User: The target is a J domain-containing protein from Streptomycetaceae, possibly just one domain of it, and the binder is an 84-residue minibinder.

Target: MPETNPEQVECLHEIYDPNWDEPFEGYAIRRHRITKKTPKRIFYTDDWGRTYSLDRQRLEADGEIWDRVHNRRLYLREPELPQPPKRPSVAELKQRMADAHPDRGGNDAEFIAARQKYERARRMAAR

Starting binder: MSAEFREVLRGLVEREREELLEYAGGPALFVLAVEILLQRAQEEVGIPPDDADYDELHDLLDEVENGEITAEEFLRRVDEIFAR

Backbone model:
């Protein structure tokens, strides 16, 4: 039987965008330590020591709950992250390069940047 | 509920009572407004209170949200809890 480390703590999980004020680069998991359970409430704390409570029966029944006061969804078990935006295929990058060409109203800098992306992706795909 | 948490929450409810009653026709908005006051009290005091009265407050909020009691009945019941 596996033994648990006595220092291991039970956590709730939140999916968040670590770069919320920048271009989106994917989601991550934030963990919130569970500090107390009563028959009706689950208490958790953030990294700054603030304590919050949630409806235990709903959370345990659904595996997740919406915390409307803090506008966040909390998961009892670690959730799967949403897939990041699909990376452009080699064919899509080729089309973007063609669309950026000066003959189609693009400028040289846009075309060079698009070509570099296409050529990099093509080399990675040829491997 | 600790005496400190109770006194802070009582003060918040009293200051906001008129605004809370403006939400009485919208149970979801009323419940949210009360939950915000609960969180403000927790942030000011730093620790949520002893279990039984705190759980009872949340049971009463569930009853409001489910339409089982009115916002006015909730506030009356909360005042009884504050008096304990």
């Amino acid at each position: 039987m596996p033994e648990t480390n006595p220092e291991q703590v039970e956590c709730l999980h939140e999916i968040y965008d670590p770069n919320w004020d920048e271009p989106f680069e994917g989601y991550a998991i934030r963990r919130h330590r569970i500090t107390k359970k009563t028959p009706k409430r689950i208490f958790y704390t953030d990294d700054w020591g603030r304590t919050y409570s949630l409806d235990r029966q709903r959370l345990e029944a659904d595996g997740e709950i919406w915390d409307r006061v803090h506008n966040r969804r909390l998961y009892l078990r670690e959730p799967e992250l949403p897939q990041p935006p699909k990376r452009p295929s080699v064919a899509e990058l080729k089309q973007r390069m063609a669309d950026a060409h000066p003959d189609r109203g693009g400028n040289d800098a846009e075309f060079i940047a698009a070509r570099q992306k296409y050529e990099r992706a093509r080399r990675m795909a040829a491997r | 509920m600790s005496a400190e948490f109770r006194e802070v929450l009582r003060g918040l409810v009293e200051r906001e009572r008129e605004e809370l009653l403006e939400y009485a026709g919208g149970p979801a908005l009323f419940v949210l407004a009360v939950e915000i006051l609960l969180q403000r009290a927790q942030e000011e005091v730093g620790i949520p209170p002893d279990d039984a009265d705190y759980d009872e407050l949340h049971d009463l909020l569930d009853e409001v949200e489910n339409g089982e009691i009115t916002a006015e009945e909730f506030l009356r019941r909360v005042d009884e809890i504050f008096a304990r």

What is the site like?

Expert: It lies mostly on strands and loops, where the target's basic Lys36, Lys40, Arg41, Arg50, Arg58 and Arg68 surround Phe43, Tyr52 and Val69. All structures and binding outcomes here are computed, not measured. Each candidate is compared with the parent, the best design so far.

User: The binder's Asp59, in helix 3, forms a salt bridge with the target's Lys40. What does D59Y do to predicted affinity?

Expert: Reduces it. The candidate cannot be placed reliably on the target. Losing the charge pair may matter in this background.

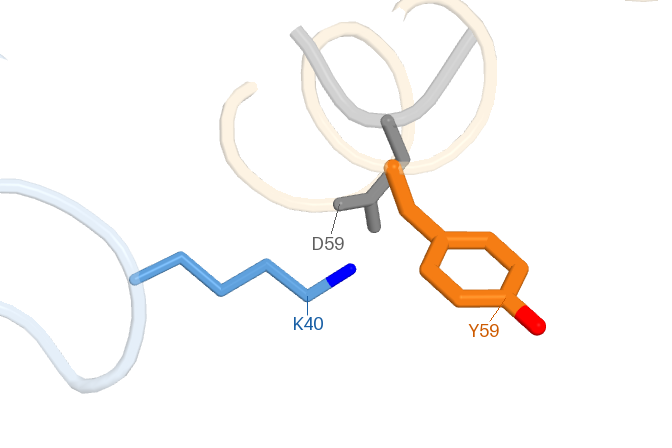
D59Y beside the target's Lys40, with the old side chain gray, the new one orange and target residues blue. Here and below, any dashes link polar atoms that lie close in one sampled model; a bond that most other predictions lack is treated as absent in the text.

User: The binder's Glu43, in helix 2, pairs with the target's Arg50. Rate E43D: helps, hurts, or neutral?

Expert: Helps, in the prediction, so this becomes the parent. Aspartate keeps the salt bridge, and its shorter side chain may hold the charge with less flexibility.

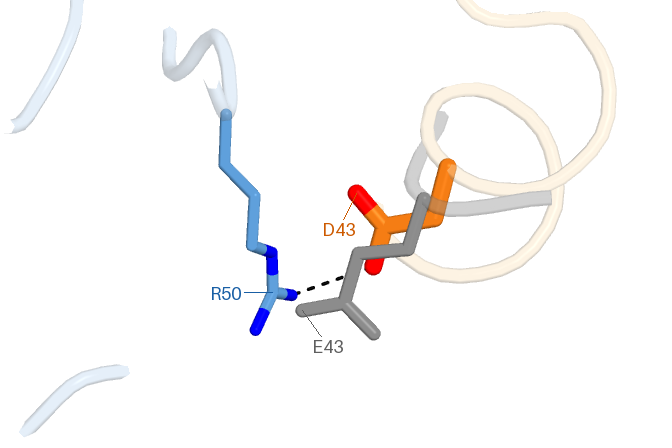
E43D and the target's Arg50.

User: The binder's Leu32, in helix 2, rests against the target's Arg68 and Val69. Describe the predicted consequence of L32E.

Expert: Decline. No dependable binding arrangement emerges. Even with an arginine nearby, a carboxylate probably suits this nonpolar contact poorly.

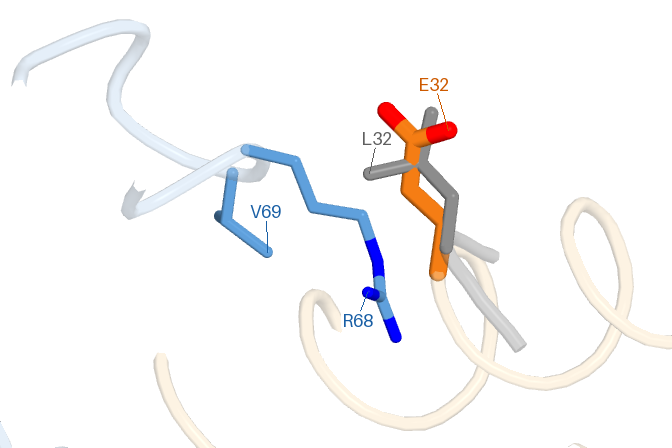
L32E with the target's Arg68 and Val69.

User: At that same leucine, would L32Y tighten or loosen the modelled grip?

Expert: Neither, likely, so leucine stays. Tyrosine touches the same target residues, suggesting that either side chain supplies enough nonpolar surface.

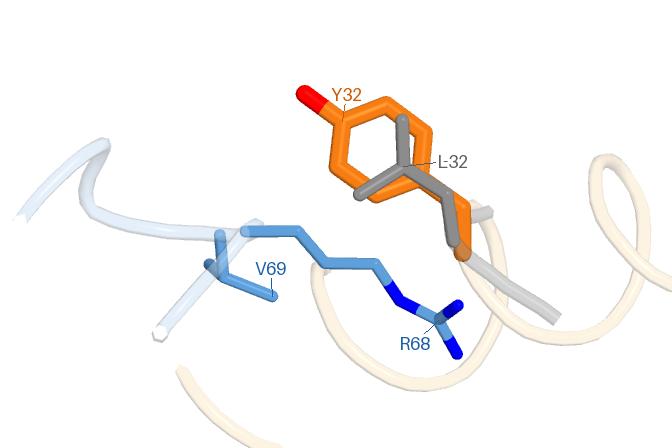
L32Y with the target's Arg68 and Val69.

User: The binder's Gln39, in helix 2, hydrogen-bonds to the backbone of the target's Thr51 and contacts Tyr52 and His70. Does Q39Y damage the interface?

Expert: Yes, predicted binding suffers, and the docking becomes uncertain. A bulky ring probably cannot reproduce the amide's backbone bond.

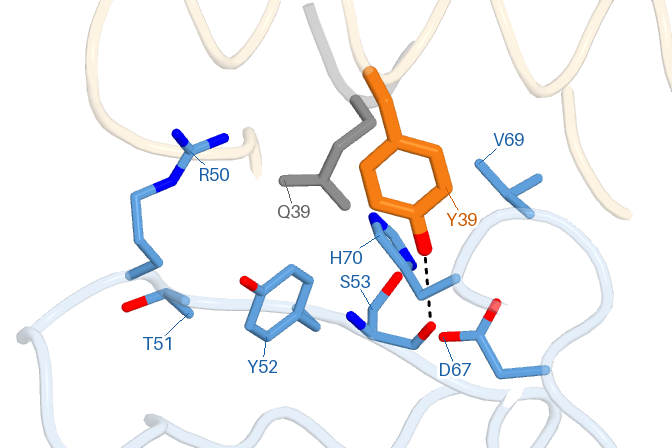
Q39Y near the target's Thr51, Tyr52 and His70.

User: What does D43W, at the binder's salt bridge to the target's Arg50, do to predicted affinity?

Expert: Reduces it, leaving no trustworthy placement. Both acids tried here pair with the arginine, so this position probably wants negative charge more than bulk.

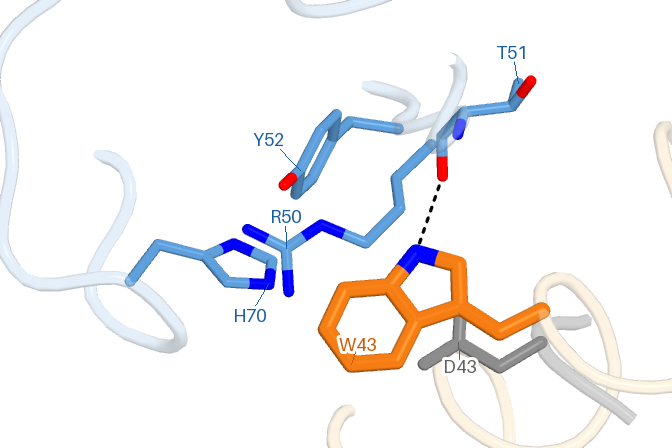
D43W near the target's Arg50 and Tyr52.

User: The binder's Gln42, in helix 2, hydrogen-bonds to the target's Thr51 backbone. In helix 3, its Asp55 touches the target's Lys40, and its His58 hydrogen-bonds to the target's Arg41. How does Q42G/D55Q/H58Q rate?

Expert: It hurts predicted binding badly, and the complex is unresolved. Glycine removes a bonding side chain and can weaken a helix, but blame cannot be assigned among these replacements.

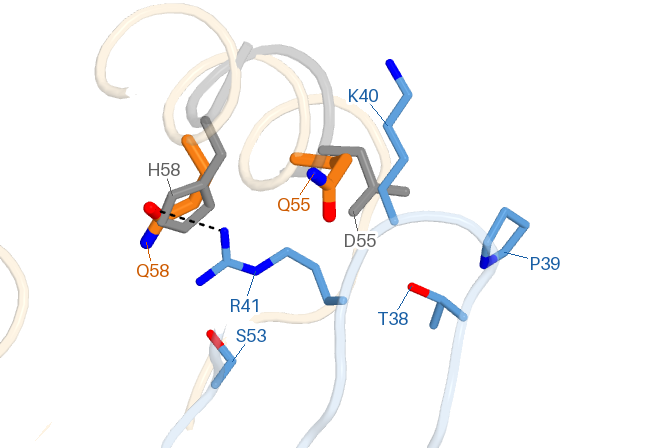
D55Q/H58Q near the target's Lys40 and Arg41.

User: Q42V/D43V/E68R alters the binder's links to the target's Thr51 and Arg50, plus binder Glu68, a loop residue without lasting target contact. In one word?

Expert: Decline, as predicted, with no reliable docking. The valines cannot make those polar bonds, and arginine adds positive charge near a basic site. Any of these could contribute.

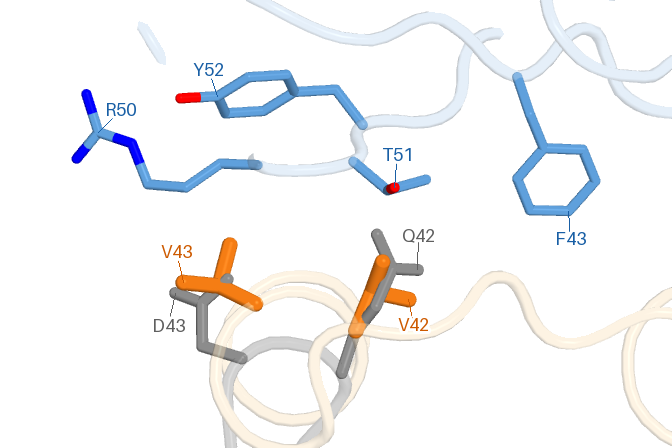
Q42V/D43V near the target's Arg50 and Thr51.

User: The binder's Val31, in helix 2, grazes the target's Arg68. Would V31I/D55E/H58Q, which also alters the contacts with target Lys40 and Arg41, tighten or loosen the grip?

Expert: Loosen it, the prediction says, and the binder's position is unclear. Even fairly conservative replacements may upset a close fit, though their separate effects are unknown here.

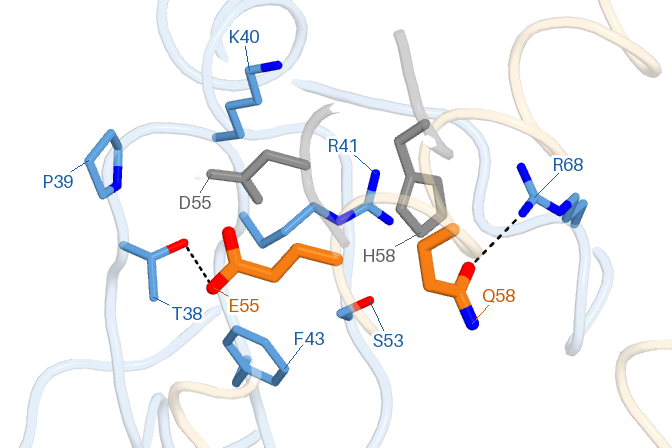
D55E/H58Q near the target's Lys40 and Arg41.

User: The binder's Glu35, in helix 2, forms a salt bridge with the target's Arg68 and touches Val69. Does E35H damage the interface?

Expert: Yes, predicted binding suffers greatly, with no convincing complex. Histidine is mostly neutral and presumably cannot stand in as the arginine's charge partner.

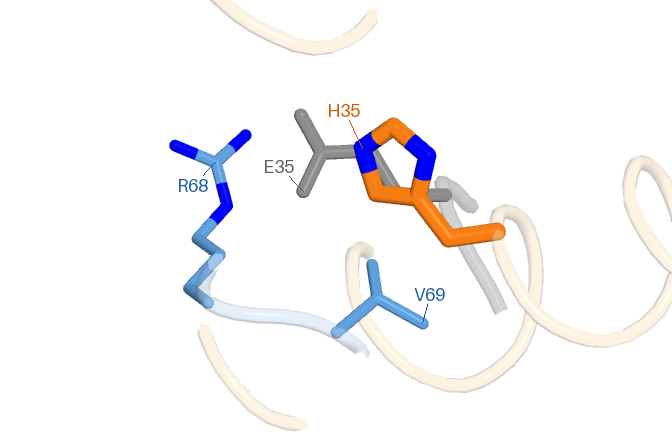
E35H with the target's Arg68 and Val69.

User: The binder's His58 lies against the target's Arg41 and hydrogen-bonds to it. What does H58D do to predicted affinity?

Expert: Reduces it sharply, and no clear arrangement is found. An acid might seem to suit arginine, but the target's Asp55 is also nearby and may repel it.

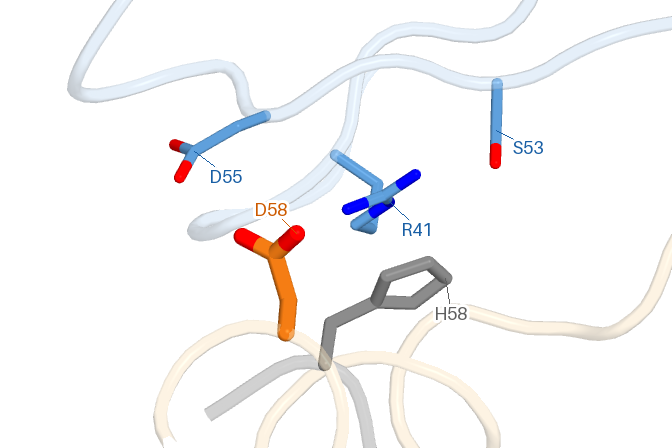
H58D with the target's Arg41, Ser53 and Asp55.

User: The parent carries E43D, and its Asp59 still pairs with the target's Lys40. On this background, does D59Y help or hurt?

Expert: It helps predicted binding greatly and becomes the parent. Tyrosine lies against the target's Lys40, plausibly covering the lysine's hydrocarbon stem. The binder's Asp55 gains a hydrogen bond to that lysine's backbone, its His58 now touches the lysine too, and its Asp43 nestles against the target's Arg50. Only E43D separates this from the earlier D59Y candidate, so context appears to matter, though the contacts do not fully explain the reversal.

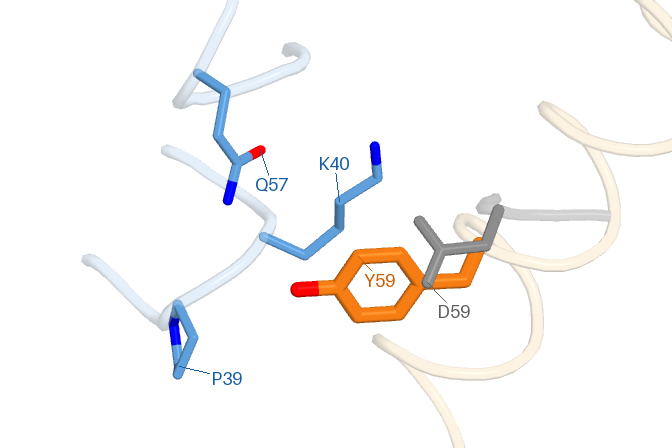
D59Y with the target's Pro39, Lys40 and Gln57.

User: The binder's His58 now touches the target's Lys40 as well as bonding to Arg41. A verdict on H58S?

Expert: Decline, and a large predicted one. Serine makes no lasting target contact, and the binder's Asp43 loses its close packing with the target's Arg50. In this parent, the ring may help seat the binder.

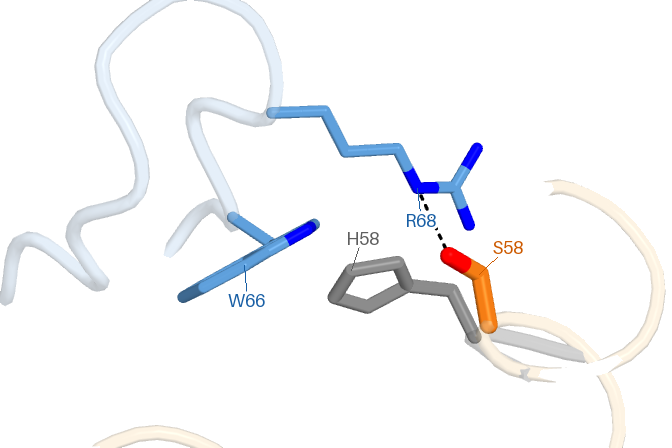
H58S near the target's Trp66 and Arg68, with the old binder laid onto the new pose.

User: The binder's Val31 only brushes the target's Arg68. Would V31I alone tighten or loosen the modelled grip?

Expert: Loosen it. Isoleucine has no persistent target contact, the binder's Glu65 loses its salt bridge to the target's Arg68, and binder Asp43 loses packing against target Arg50. The extra bulk may nudge the helices out of position.

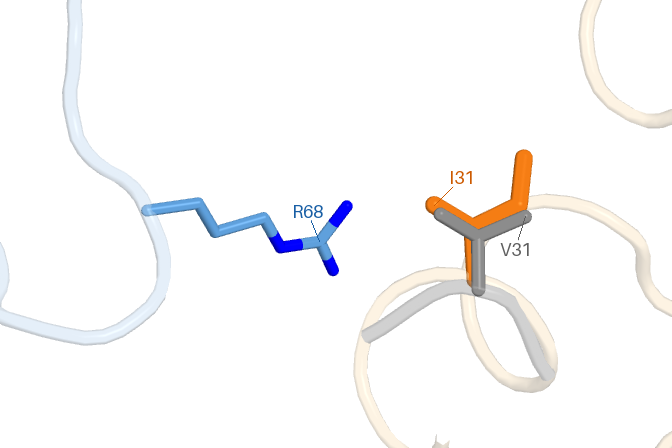
V31I and the target's Arg68.

User: The binder's Asp50, in a loop, touches the target's Lys36. Does D50N damage the interface?

Expert: Yes, predicted binding suffers severely, and the placement is unreliable. Asparagine keeps the size but drops the charge, suggesting that the charge matters, whether for attraction or for loop shape.

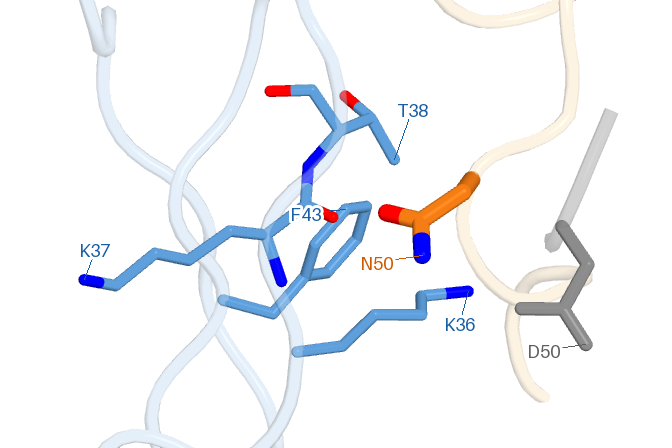
D50N near the target's Lys36 and Lys37, with the variant laid onto the parent's pose.

User: What does D50Y, at that same contact with the target's Lys36, do to predicted affinity?

Expert: Reduces it steeply, again without dependable docking. A small and a large neutral side chain both fare poorly, which points to the missing acid.

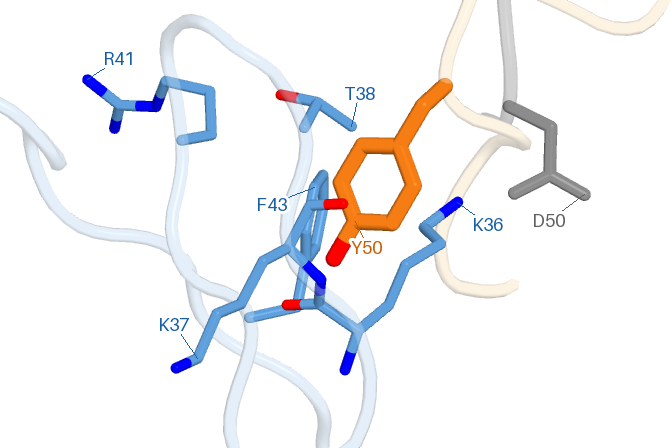
D50Y near the target's Lys36 and Phe43, with the variant laid onto the parent's pose.

User: The binder's Glu65, in helix 3, forms a salt bridge with the target's Arg68. How does E65P rate?

Expert: It hurts heavily in the prediction, leaving the complex uncertain. Proline removes the charge and tends to disrupt helices, and either could be responsible.

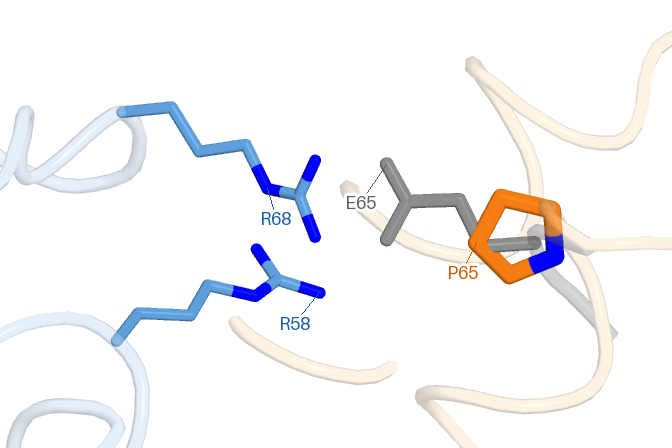
E65P with the target's Arg58 and Arg68, with the variant laid onto the parent's pose.

User: The binder's Leu32 still rests on the target's Arg68 and Val69. A verdict on L32D?

Expert: Decline, a steep one as computed, with no credible placement. Leucine and tyrosine serve here while both acids lose, so nonpolar coverage seems to be the need.

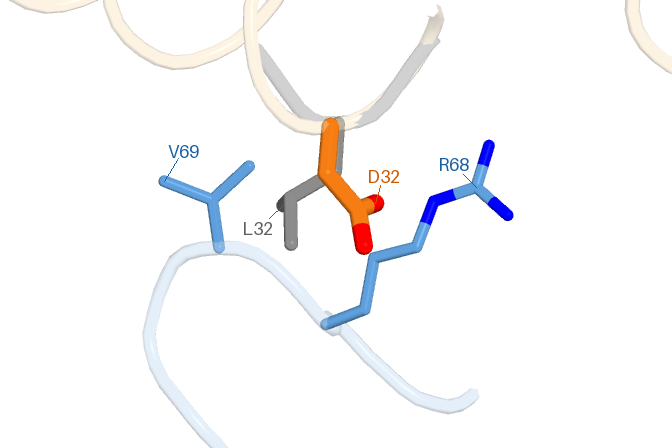
L32D with the target's Arg68 and Val69, with the variant laid onto the parent's pose.

User: The binder's Gln42 bonds to the target's Thr51 backbone, its loop residue Ile47 has no lasting target contact, and its His58 meets the target's Lys40 and Arg41. Would Q42L/I47Y/H58S tighten or loosen the grip?

Expert: Tighten it, by prediction, and all these replacements carry forward. Leucine trades the backbone bond for contact with the target's Phe43 and Tyr52, a plausible hydrophobic match. Tyrosine skims the target's Thr51, while serine touches Lys40 and hydrogen-bonds to Arg41. The binder's Tyr59 gains a hydrogen bond to the target's Gln57, and binder Pro48 reaches target Lys36, though binder Asp43 loses some packing with target Arg50. H58S alone fares badly, so its companions apparently compensate, but no single replacement can take the credit.

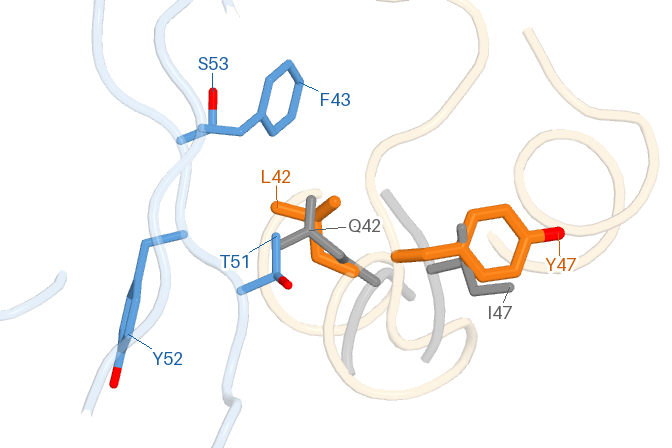
Q42L/I47Y near the target's Phe43, Thr51 and Tyr52.

User: Which design is best overall?

Expert: That last candidate, which carries Q42L/E43D/I47Y/H58S/D59Y. It is predicted to bind far better than the start, with a confidently modelled interface.

Final binder: MSAEFREVLRGLVEREREELLEYAGGPALFVLAVEILLQRALDEVGYPPDDADYDELSYLLDEVENGEITAEEFLRRVDEIFAR

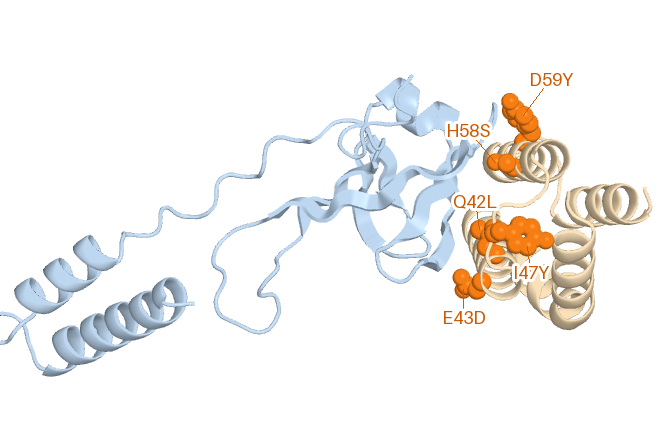
The whole final complex, with the target pale blue, the binder pale orange and side chains that differ from the start as orange spheres.

User: What does this target want from a binder?

Expert: The predictions favor well-placed acids around nonpolar contacts. The binder's Glu35 and Glu65 pair with the target's Arg68, its Asp43 with Arg50, and its Asp62 with Lys40 and Arg58. An acid is also favored at binder position 50.

For packing, they favor leucine or tyrosine at binder position 32, over the target's Val69, and tyrosine at 59, against the target's Lys40, once Asp43 is present. The binder's Leu42, Pro48 and Tyr54 gather around the target's Phe43, though none is tested alone. The binder's Gln39 supplies an amide for the target's Thr51 backbone, and its Asp55 bonds to the target's Thr38 and Lys40. Binder position 58 favors an uncharged hydrogen-bonding partner for the target's Arg41: histidine, or serine in the company of Leu42 and Tyr47.

On the binder, the predictions argue against acids at 32 or 58, large rings at 39 or 43, extra bulk at 31, proline at 65, and giving up the charge at 35 or 50.